The target is the CRISPR-associated endoribonuclease Cas2 from Actinomycetes, and the binder is a nanobody. All structures and binding outcomes described here come from computation, and none has been measured.

Target sequence: MELLITYDVDTTTPEGERRLRRVAKICEGIGHRVQKSVFEVVCTPPQRLHLEAHLQATIDPTLDSVRIYHLDRGTFHTAKHLGAAIDAAHHDPLII

Starting nanobody: QVQLQESGGGLVQAGGSLRLSCAASGSISSFNVVGWYRQAPGKLRELVAAIFRDGIIYYADSVKGRFTISRDNAKNTVYLQMNSLKAEDTAVYYCNAFVKEGGRLRDYWGQGTQVTVSS

Predicted structure:
Amino acid sequence: MELLITYDVDTTTPEGERRLRRVAKICEGIGHRVQKSVFEVVCTPPQRLHLEAHLQATIDPTLDSVRIYHLDRGTFHTAKHLGAAIDAAHHDPLII
Amino acid sequence: QVQLQESGGGLVQAGGSLRLSCAASGSISSFNVVGWYRQAPGKLRELVAAIFRDGIIYYADSVKGRFTISRDNAKNTVYLQMNSLKAEDTAVYYCNAFVKEGGRLRDYWGQGTQVTVSS
Repeated sequence: MELLITYDVDTTTPEGERRLRRVAKICEGIGHRVQKSVFEVVCTPPQRLHLEAHLQATIDPTLDSVRIYHLDRGTFHTAKHLGAAIDAAHHDPLII
Repeated sequence: QVQLQESGGGLVQAGGSLRLSCAASGSISSFNVVGWYRQAPGKLRELVAAIFRDGIIYYADSVKGRFTISRDNAKNTVYLQMNSLKAEDTAVYYCNAFVKEGGRLRDYWGQGTQVTVSS
């Protein structure tokens, strides 16, 4: 399955800055960063459940938000990128 | 090849306790995550608890405050301590782990252990 993940973590405190780093690291471990707070993930259904559980256990639900879009397979292949890229070629996710 | 084996299930009265064990044939410290799932008859399998390599622990809202997940790396075992059991906790409980092999995630499942909570 293909997931698009976007997040907004409150970094007005040192605790929030730590949560942002952990959220980014979780997403980097399974997915591919396409923008500052946007990741593309190709995963199995159990891997999605673990990813969602990990993110939920990491964020502060009163301060932070994460949006996860379930996309049809092949959607990422059709994406058009305009402007500066931070992206390498998309490949299988690695979880650390 | 990793193998996972659950044990500790059984029949217990409501309000009682059980401890489930998930023994692994490989080192559990190399797993990205170890999780406990459950599936009740006619229901979808749900994740109830997980322990991640970074030390974060997840609990489903339905079990928070009653269940505790832990791991013993020396014994290659993950435990689920289940307290204050309710009839709705009746299910087959499965252990699941992901490990990184050859640049890819591999997932492993145990065969399951039955937990039955009588009212």

Residues are numbered sequentially along each chain, without an antibody numbering scheme. The starting design sits on a target helix running from Pro46 to Ala57. Binder Val33, Tyr37, Phe52 and Phe98 surround target His50, which also hydrogen-bonds to binder Tyr37 and Asn96. From CDR2, Phe52, Asp54, Ile56 and Tyr58 cover target Ala53, His54 and Ala57. At the other end, binder Phe98, Leu105 and Trp109 cover target Pro46 and Gln47. Each candidate is built on, and compared with, the best design so far, called the template.

## Candidate 1

Phenylalanine in place of CDR2 Ile57 likely leaves complex formation essentially unaffected. Either side chain only grazes target Ala57, so the ring appears to find little to pack against. The template is retained.

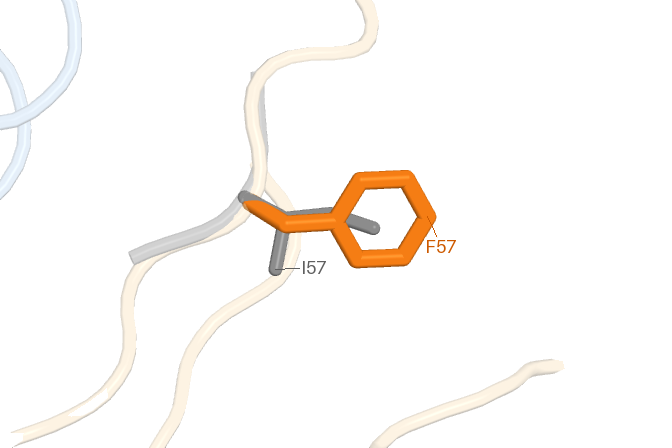
Phenylalanine in place of binder Ile57, with the old side chain gray and the new one orange; target residues, blue in these close-ups, are too distant to appear here. Each close-up shows one of several predicted models, with close polar atoms joined by dashes; the text goes by what most predictions agree on, which may be fewer bonds.

## Candidate 2

Here leucine in place of CDR2 Phe52 is examined. Predicted binding is greatly diminished, and no reliable pose emerges. The phenylalanine lies against target His50, Ala53 and His54, and a branched aliphatic group may fit the histidine rings less well. Phe52 stays.

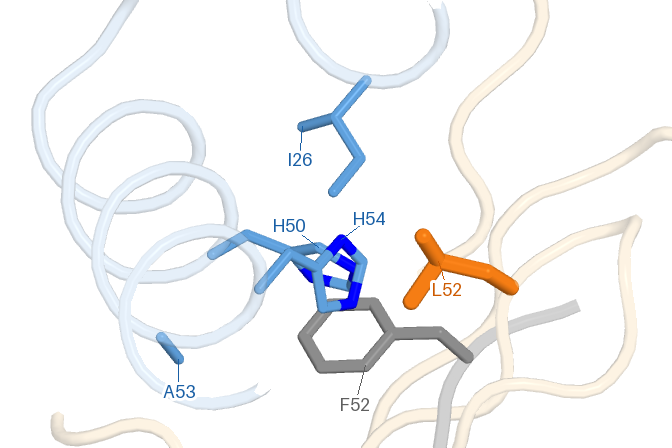
Leucine in place of binder Phe52, with target Ile26, His50, Ala53 and His54.

## Candidate 3

The variant with tyrosine in place of Phe52 and arginine in place of CDR3 Lys100 is predicted to be a better binder than the template. Tyrosine keeps the packing on target His50 and His54, loses that on Ala53, and hydrogen-bonds to the side chain and backbone of His50. Lys100 only brushes target Ile95, whereas arginine hydrogen-bonds to the backbone of target Gly29. Either gain could be responsible, and both substitutions enter the template.

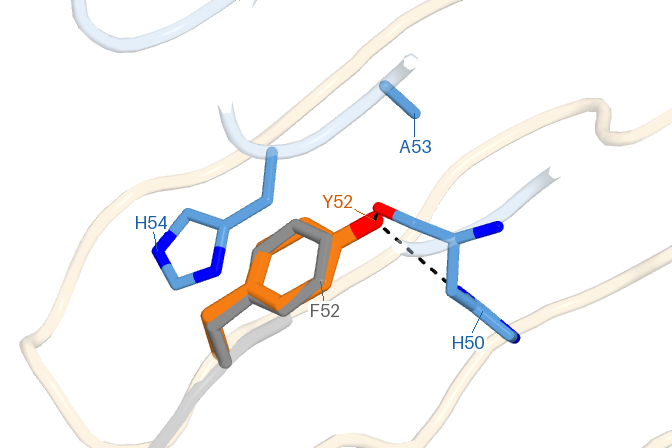
Tyrosine in place of binder Phe52, with target His50, Ala53 and His54.

## Candidate 4

With leucine in place of Tyr52 and tyrosine in place of CDR3 Phe98, the binder is expected to hold the target far less tightly. It has no dependable pose. Leucine cannot form the hydrogen bonds to target His50 and is already unfavorable alone, so the effect of a hydroxyl near target Pro46 and Gln47 remains unknown. Neither substitution is kept.

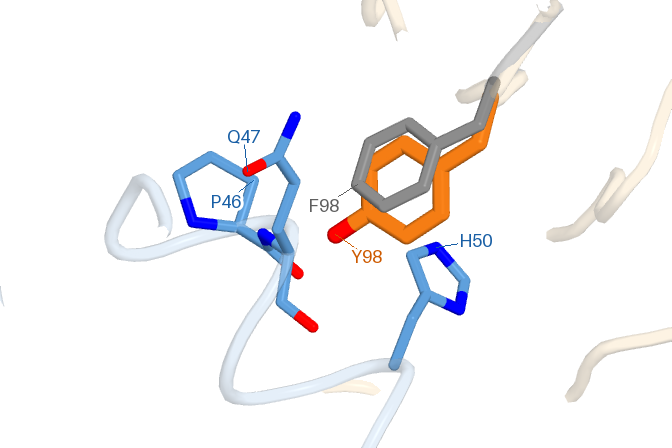
Tyrosine in place of binder Phe98, overlaid on the template's pose, with target Pro46, Gln47 and His50.

## Candidate 5

Arginine in place of Tyr52, isoleucine in place of Asp54 and valine in place of Phe98 together look, in silico, like a large downgrade. The binder cannot be placed with confidence. The set removes rings that pack on target His50 and the carboxylate that bonds to target His54. These losses cannot be separated, and the template stands.

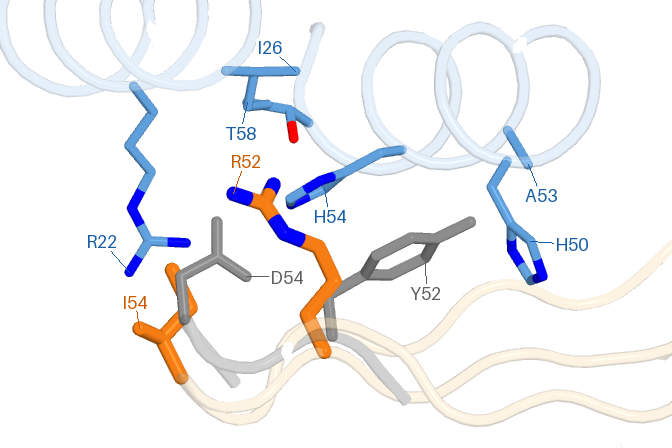
Arginine and isoleucine in place of binder Tyr52 and Asp54, overlaid on the template's pose, with target residues including Arg22, His50 and His54.

## Candidate 6

If glutamine is put in place of Tyr52, predicted binding stays roughly flat. The pose shifts, however: glutamine bonds to the backbone of target Lys25, and binder Val33 and Tyr37 lose target His50. New contacts may compensate, with binder Asn32 bonding to the target Gly29 backbone and binder Ile56 and Tyr58 packing on target Lys25 and His54, respectively. Tyr52 is retained.

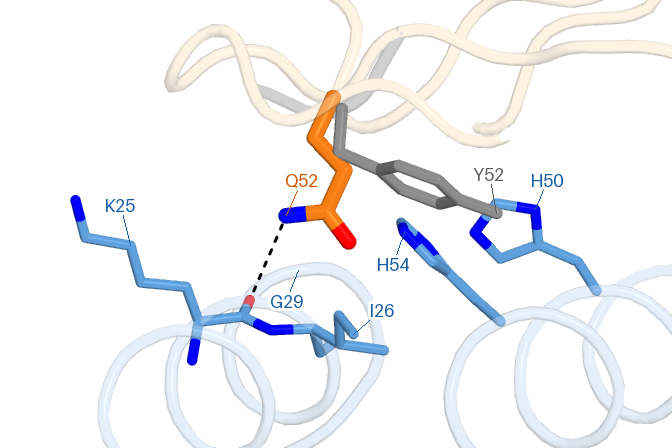
Glutamine in place of binder Tyr52, with the old binder overlaid on the new pose and target Lys25, Ile26, Gly29, His50 and His54 shown.

## Candidate 7

Phenylalanine in place of Ile56 with arginine in place of Tyr58 likely disfavors complex formation strongly. No convincing pose results. The original CDR2 pair covers target Ala53, His54 and Ala57, where added bulk or a charge beside the alanine methyl groups could be costly. Both are discarded.

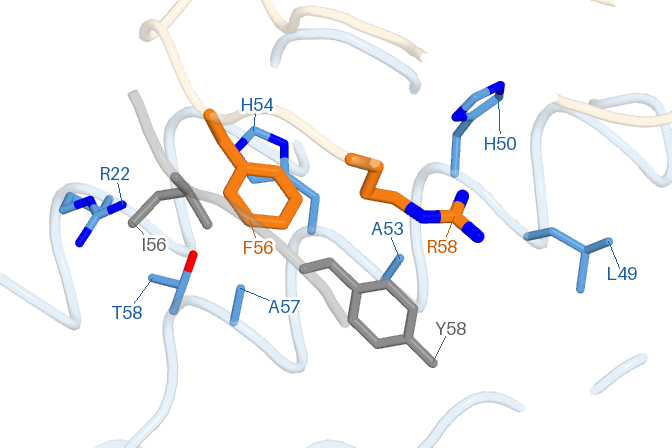
Phenylalanine and arginine in place of binder Ile56 and Tyr58, with target residues including Ala53, His54 and Ala57.

## Candidate 8

Here phenylalanine in place of Tyr58, isoleucine in place of Leu105 and lysine in place of Arg106 are examined. Modelled binding is essentially unaffected. Phe58 keeps target Ala53 but loses Ala57. In CDR3, Ile105 packs on target Ile30 as the template's leucine does, and its backbone bonds to target Gln47. Neither residue at 106 has a persistent contact. The template is unchanged.

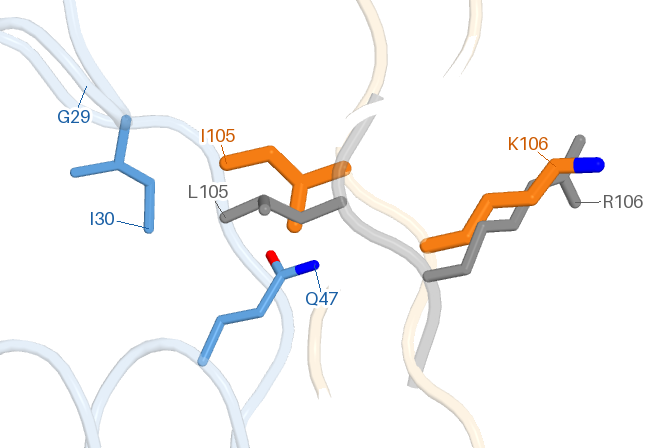
Isoleucine and lysine in place of binder Leu105 and Arg106, with target Gly29, Ile30 and Gln47.

## Candidate 9

The variant with glycine in place of Leu105 is predicted to be about as good a binder as the template. Packing on target Ile30 disappears, and glycine only skims target Gln47. Binder Tyr52 trades its bond to the target His50 side chain for one to the His54 backbone, while binder Phe98 loses target Pro46 and His50. The leucine's packing thus seems dispensable, though Leu105 stays.

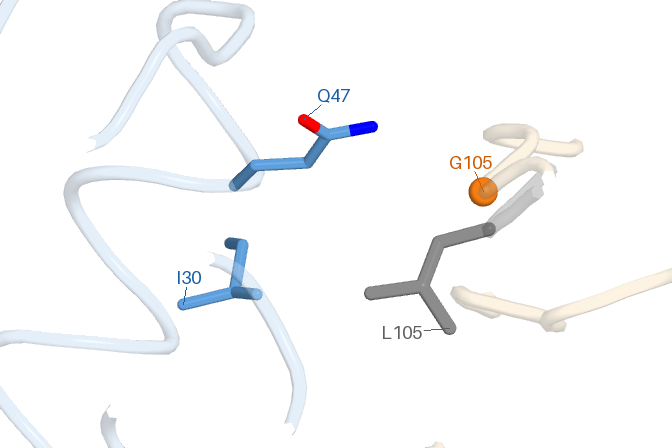
Glycine in place of binder Leu105, with target Ile30 and Gln47.

## Candidate 10

With serine in place of CDR3 Asn96 and tyrosine in place of Leu105, the binder is expected to hold the target about as tightly as the template does. The shorter serine loses the hydrogen bond to target His50, and tyrosine packs on target Gln47 instead of Ile30. Binder Tyr37 also loses its bond to the target Pro46 backbone. These losses appear tolerable or offset. Neither substitution is adopted.

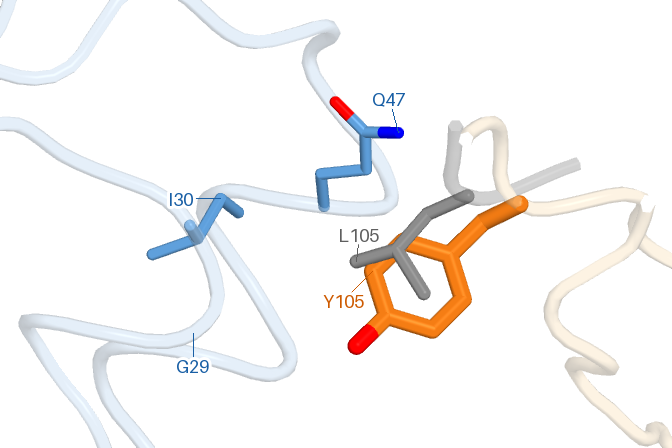
Tyrosine in place of binder Leu105, with target Gly29, Ile30 and Gln47.

## Candidate 11

Asparagine in place of Tyr52, histidine in place of Asp54 and leucine in place of Arg100 look, in silico, like a severe downgrade. No stable placement is found. All the replaced side chains hydrogen-bond to the target, at His50, His54 and Gly29, respectively, so the cost may be cumulative. The template stands.

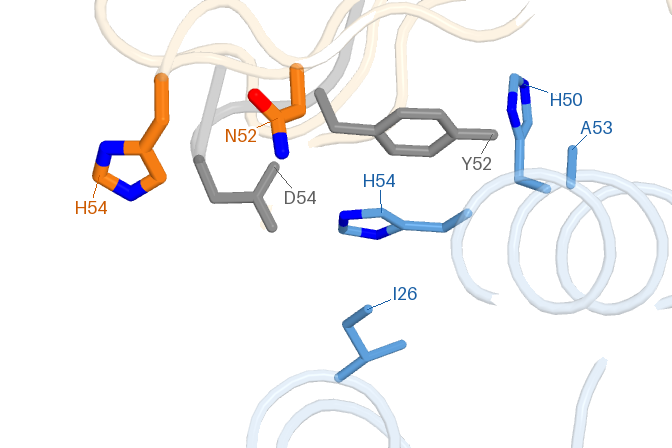
Asparagine and histidine in place of binder Tyr52 and Asp54, overlaid on the template's pose, with target Ile26, His50, Ala53 and His54.

## Candidate 12

If asparagine alone is put in place of Tyr52, predicted binding goes down. The pose shifts, and Asn52 leaves target His50, packing on target His54 and bonding to it through the binder backbone. Binder Asp54 loses its bond to that histidine, and binder Ile56 exchanges target Ala57 for Ile26. Other new contacts evidently do not compensate. Being shorter than glutamine, asparagine may support a shifted pose less well. Tyr52 stays.

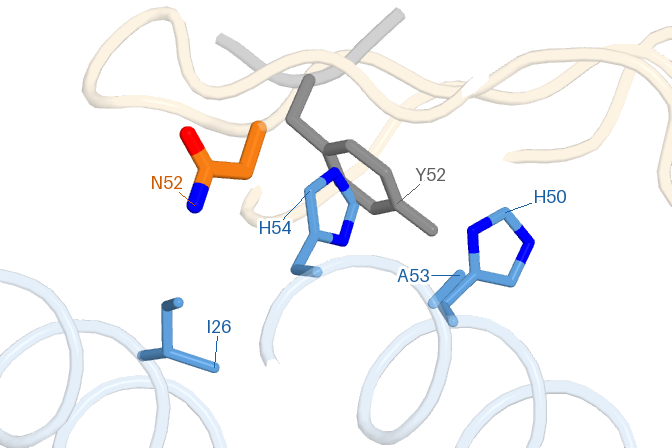
Asparagine in place of binder Tyr52, with target Ile26, His50, Ala53 and His54.

## Candidate 13

Isoleucine in place of CDR2 Arg53, phenylalanine in place of Tyr58 and lysine in place of Arg106 likely favor complex formation. Phe58 covers target Ala53 and Ala57 as tyrosine does, and positions 53 and 106 make no lasting contact before or after, so the contacts do not explain the gain. The latter two substitutions also occur in the neutral candidate 8, which hints at Ile53 without isolating it. All three enter the template.

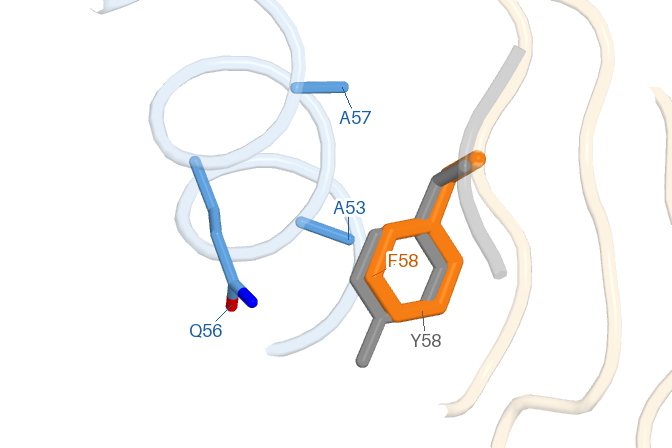
Phenylalanine in place of binder Tyr58, with target Ala53, Gln56 and Ala57.

## Candidate 14

Here glutamate in place of Tyr52, serine in place of Phe58 and methionine in place of CDR3 Asp107 are examined. Computed binding is sharply diminished, with no reliable pose. Asp107 lies only at the fringe of target Thr44, Pro46 and Gln47, so removing both aromatic rings from the helix is the likelier cause. The set is dropped.

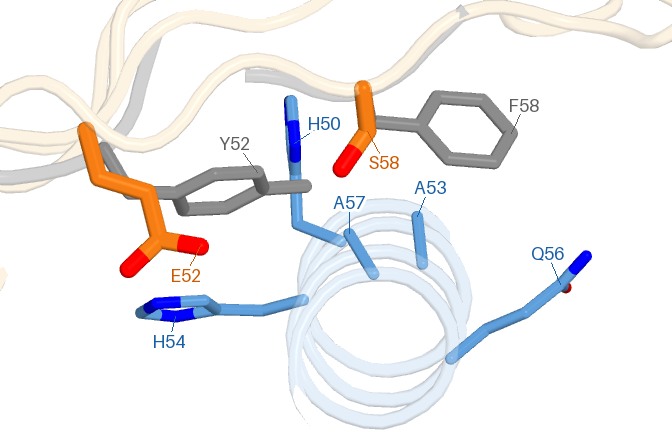
Glutamate and serine in place of binder Tyr52 and Phe58, overlaid on the template's pose, with target residues including His50, Ala53, His54 and Ala57.

## Candidate 15

The variant with phenylalanine in place of CDR1 Val33, serine in place of Ile56 and histidine in place of Asn96 is predicted to be a much worse binder. Its position on the target is unresolved. Larger residues at 33 and 96 may crowd target His50, and serine offers little to replace the isoleucine's packing on target Arg22, His54 and Ala57. None is kept.

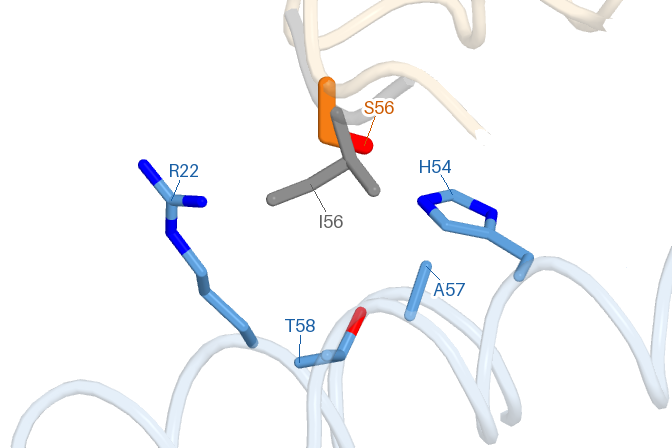
Serine in place of binder Ile56, overlaid on the template's pose, with target Arg22, His54, Ala57 and Thr58.

## Candidate 16

With glutamate in place of Phe58, the binder is expected to hold the target far less tightly. No credible pose remains. Target Ala53 and Ala57 present methyl groups, which suit a nonpolar ring but offer a carboxylate no partner. Phe58 stays.

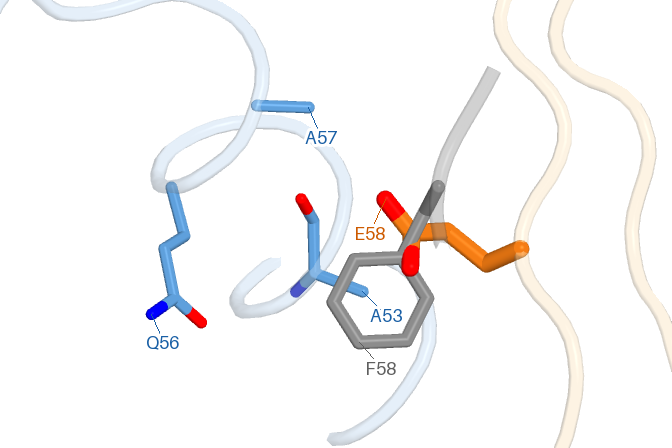
Glutamate in place of binder Phe58, with target Ala53, Gln56 and Ala57.

## Candidate 17

Leucine in place of Ile56, isoleucine in place of Phe58 and threonine in place of CDR3 Gly103 look, in silico, like a large downgrade. Leu56 keeps target His54 and Ala57 but loses Arg22, and Ile58 hardly reaches target Ala53 and Ala57. Position 103 remains without steady contact. Thinner CDR2 packing may be responsible, despite a new bond from binder Arg100 to the target Glu28 backbone. The template is retained.

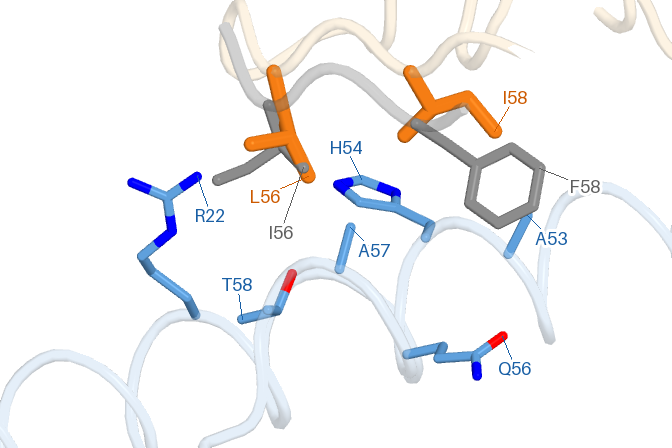
Leucine and isoleucine in place of binder Ile56 and Phe58, with target residues including Arg22, Ala53, His54 and Ala57.

## Candidate 18

If asparagine is put in place of Tyr52 and glutamate in place of Phe58, predicted binding falls steeply. No pose is well defined. Each substitution is unfavorable alone, and together they strip the rings that cover target His50, Ala53, His54 and Ala57. Both are discarded.

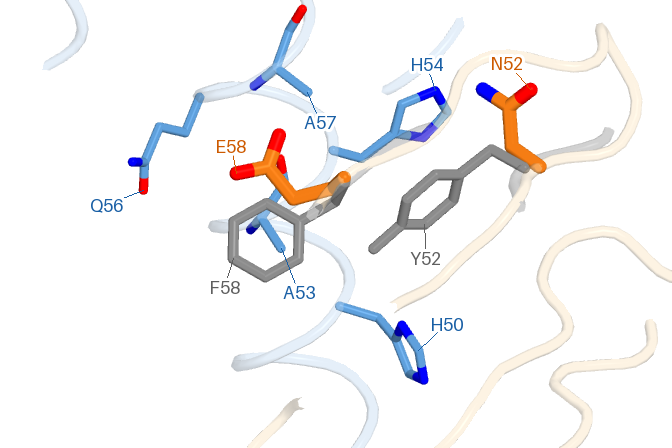
Asparagine and glutamate in place of binder Tyr52 and Phe58, overlaid on the template's pose, with target residues including His50, Ala53, His54 and Ala57.

## Candidate 19

Glycine in place of Phe98 likely favors complex formation strongly. The ring's packing on target Pro46, Gln47 and His50 is lost and glycine makes no steady contact, but binder Asp107 gains a hydrogen bond to target Thr44. Less bulk or a more flexible backbone may let CDR3 settle better, although the contacts alone hardly account for so large a gain. The substitution is carried forward.

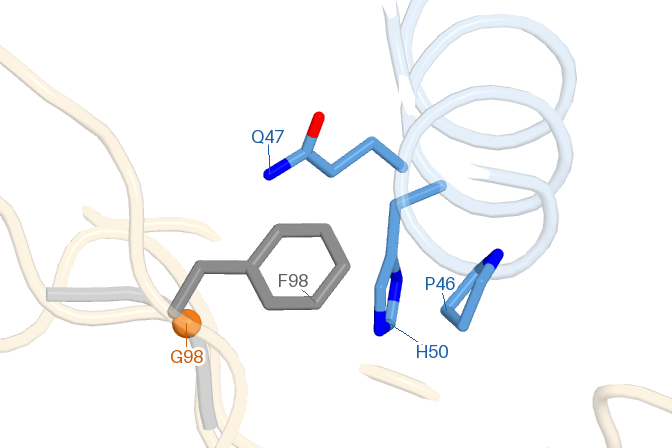
Glycine in place of binder Phe98, with target Pro46, Gln47 and His50.

## Final design and preferences of the target

Candidate 19 is the best design overall, with a confidently modelled interface and much better predicted binding than the start. Its new residues are Tyr52, Ile53, Phe58, Gly98, Arg100 and Lys106.

Final sequence: QVQLQESGGGLVQAGGSLRLSCAASGSISSFNVVGWYRQAPGKLRELVAAIYIDGIIFYADSVKGRFTISRDNAKNTVYLQMNSLKAEDTAVYYCNAGVREGGRLKDYWGQGTQVTVSS

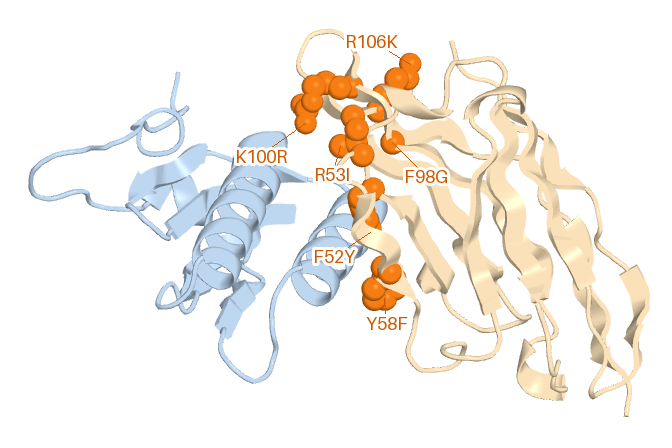
The final complex, with the target pale blue, the binder pale orange and side chains that differ from the start shown as orange spheres.

The predictions favor a binder centered on target His50 and His54. Binder Val33, Tyr37 and Leu47 pack on His50, with hydrogen bonds from Tyr37 and Asn96, while binder Asp54 bonds to His54. Tyrosine at 52 spans both histidines and combines a ring with a hydroxyl, and glutamine matches it only in a shifted pose. Target Ala53 and Ala57 appear to want nonpolar cover, supplied by phenylalanine or tyrosine at binder position 58 alongside Ile56.

In CDR3, the predictions favor glycine over phenylalanine at 98, even though the ring makes more contact. Binder Arg100 and Asp107 provide polar links to target Gly29 and Thr44, although neither is tested alone. Position 105 tolerates varied side chains, and phenylalanine at 57 adds little.

The clearest substitutions to avoid are leucine or asparagine at 52 and glutamate at 58. Charged residues at 52, replacements of Asp54 or Ile56, and other nonaromatic residues at 58 also accompany large predicted losses, but only in combinations, so their individual costs remain uncertain.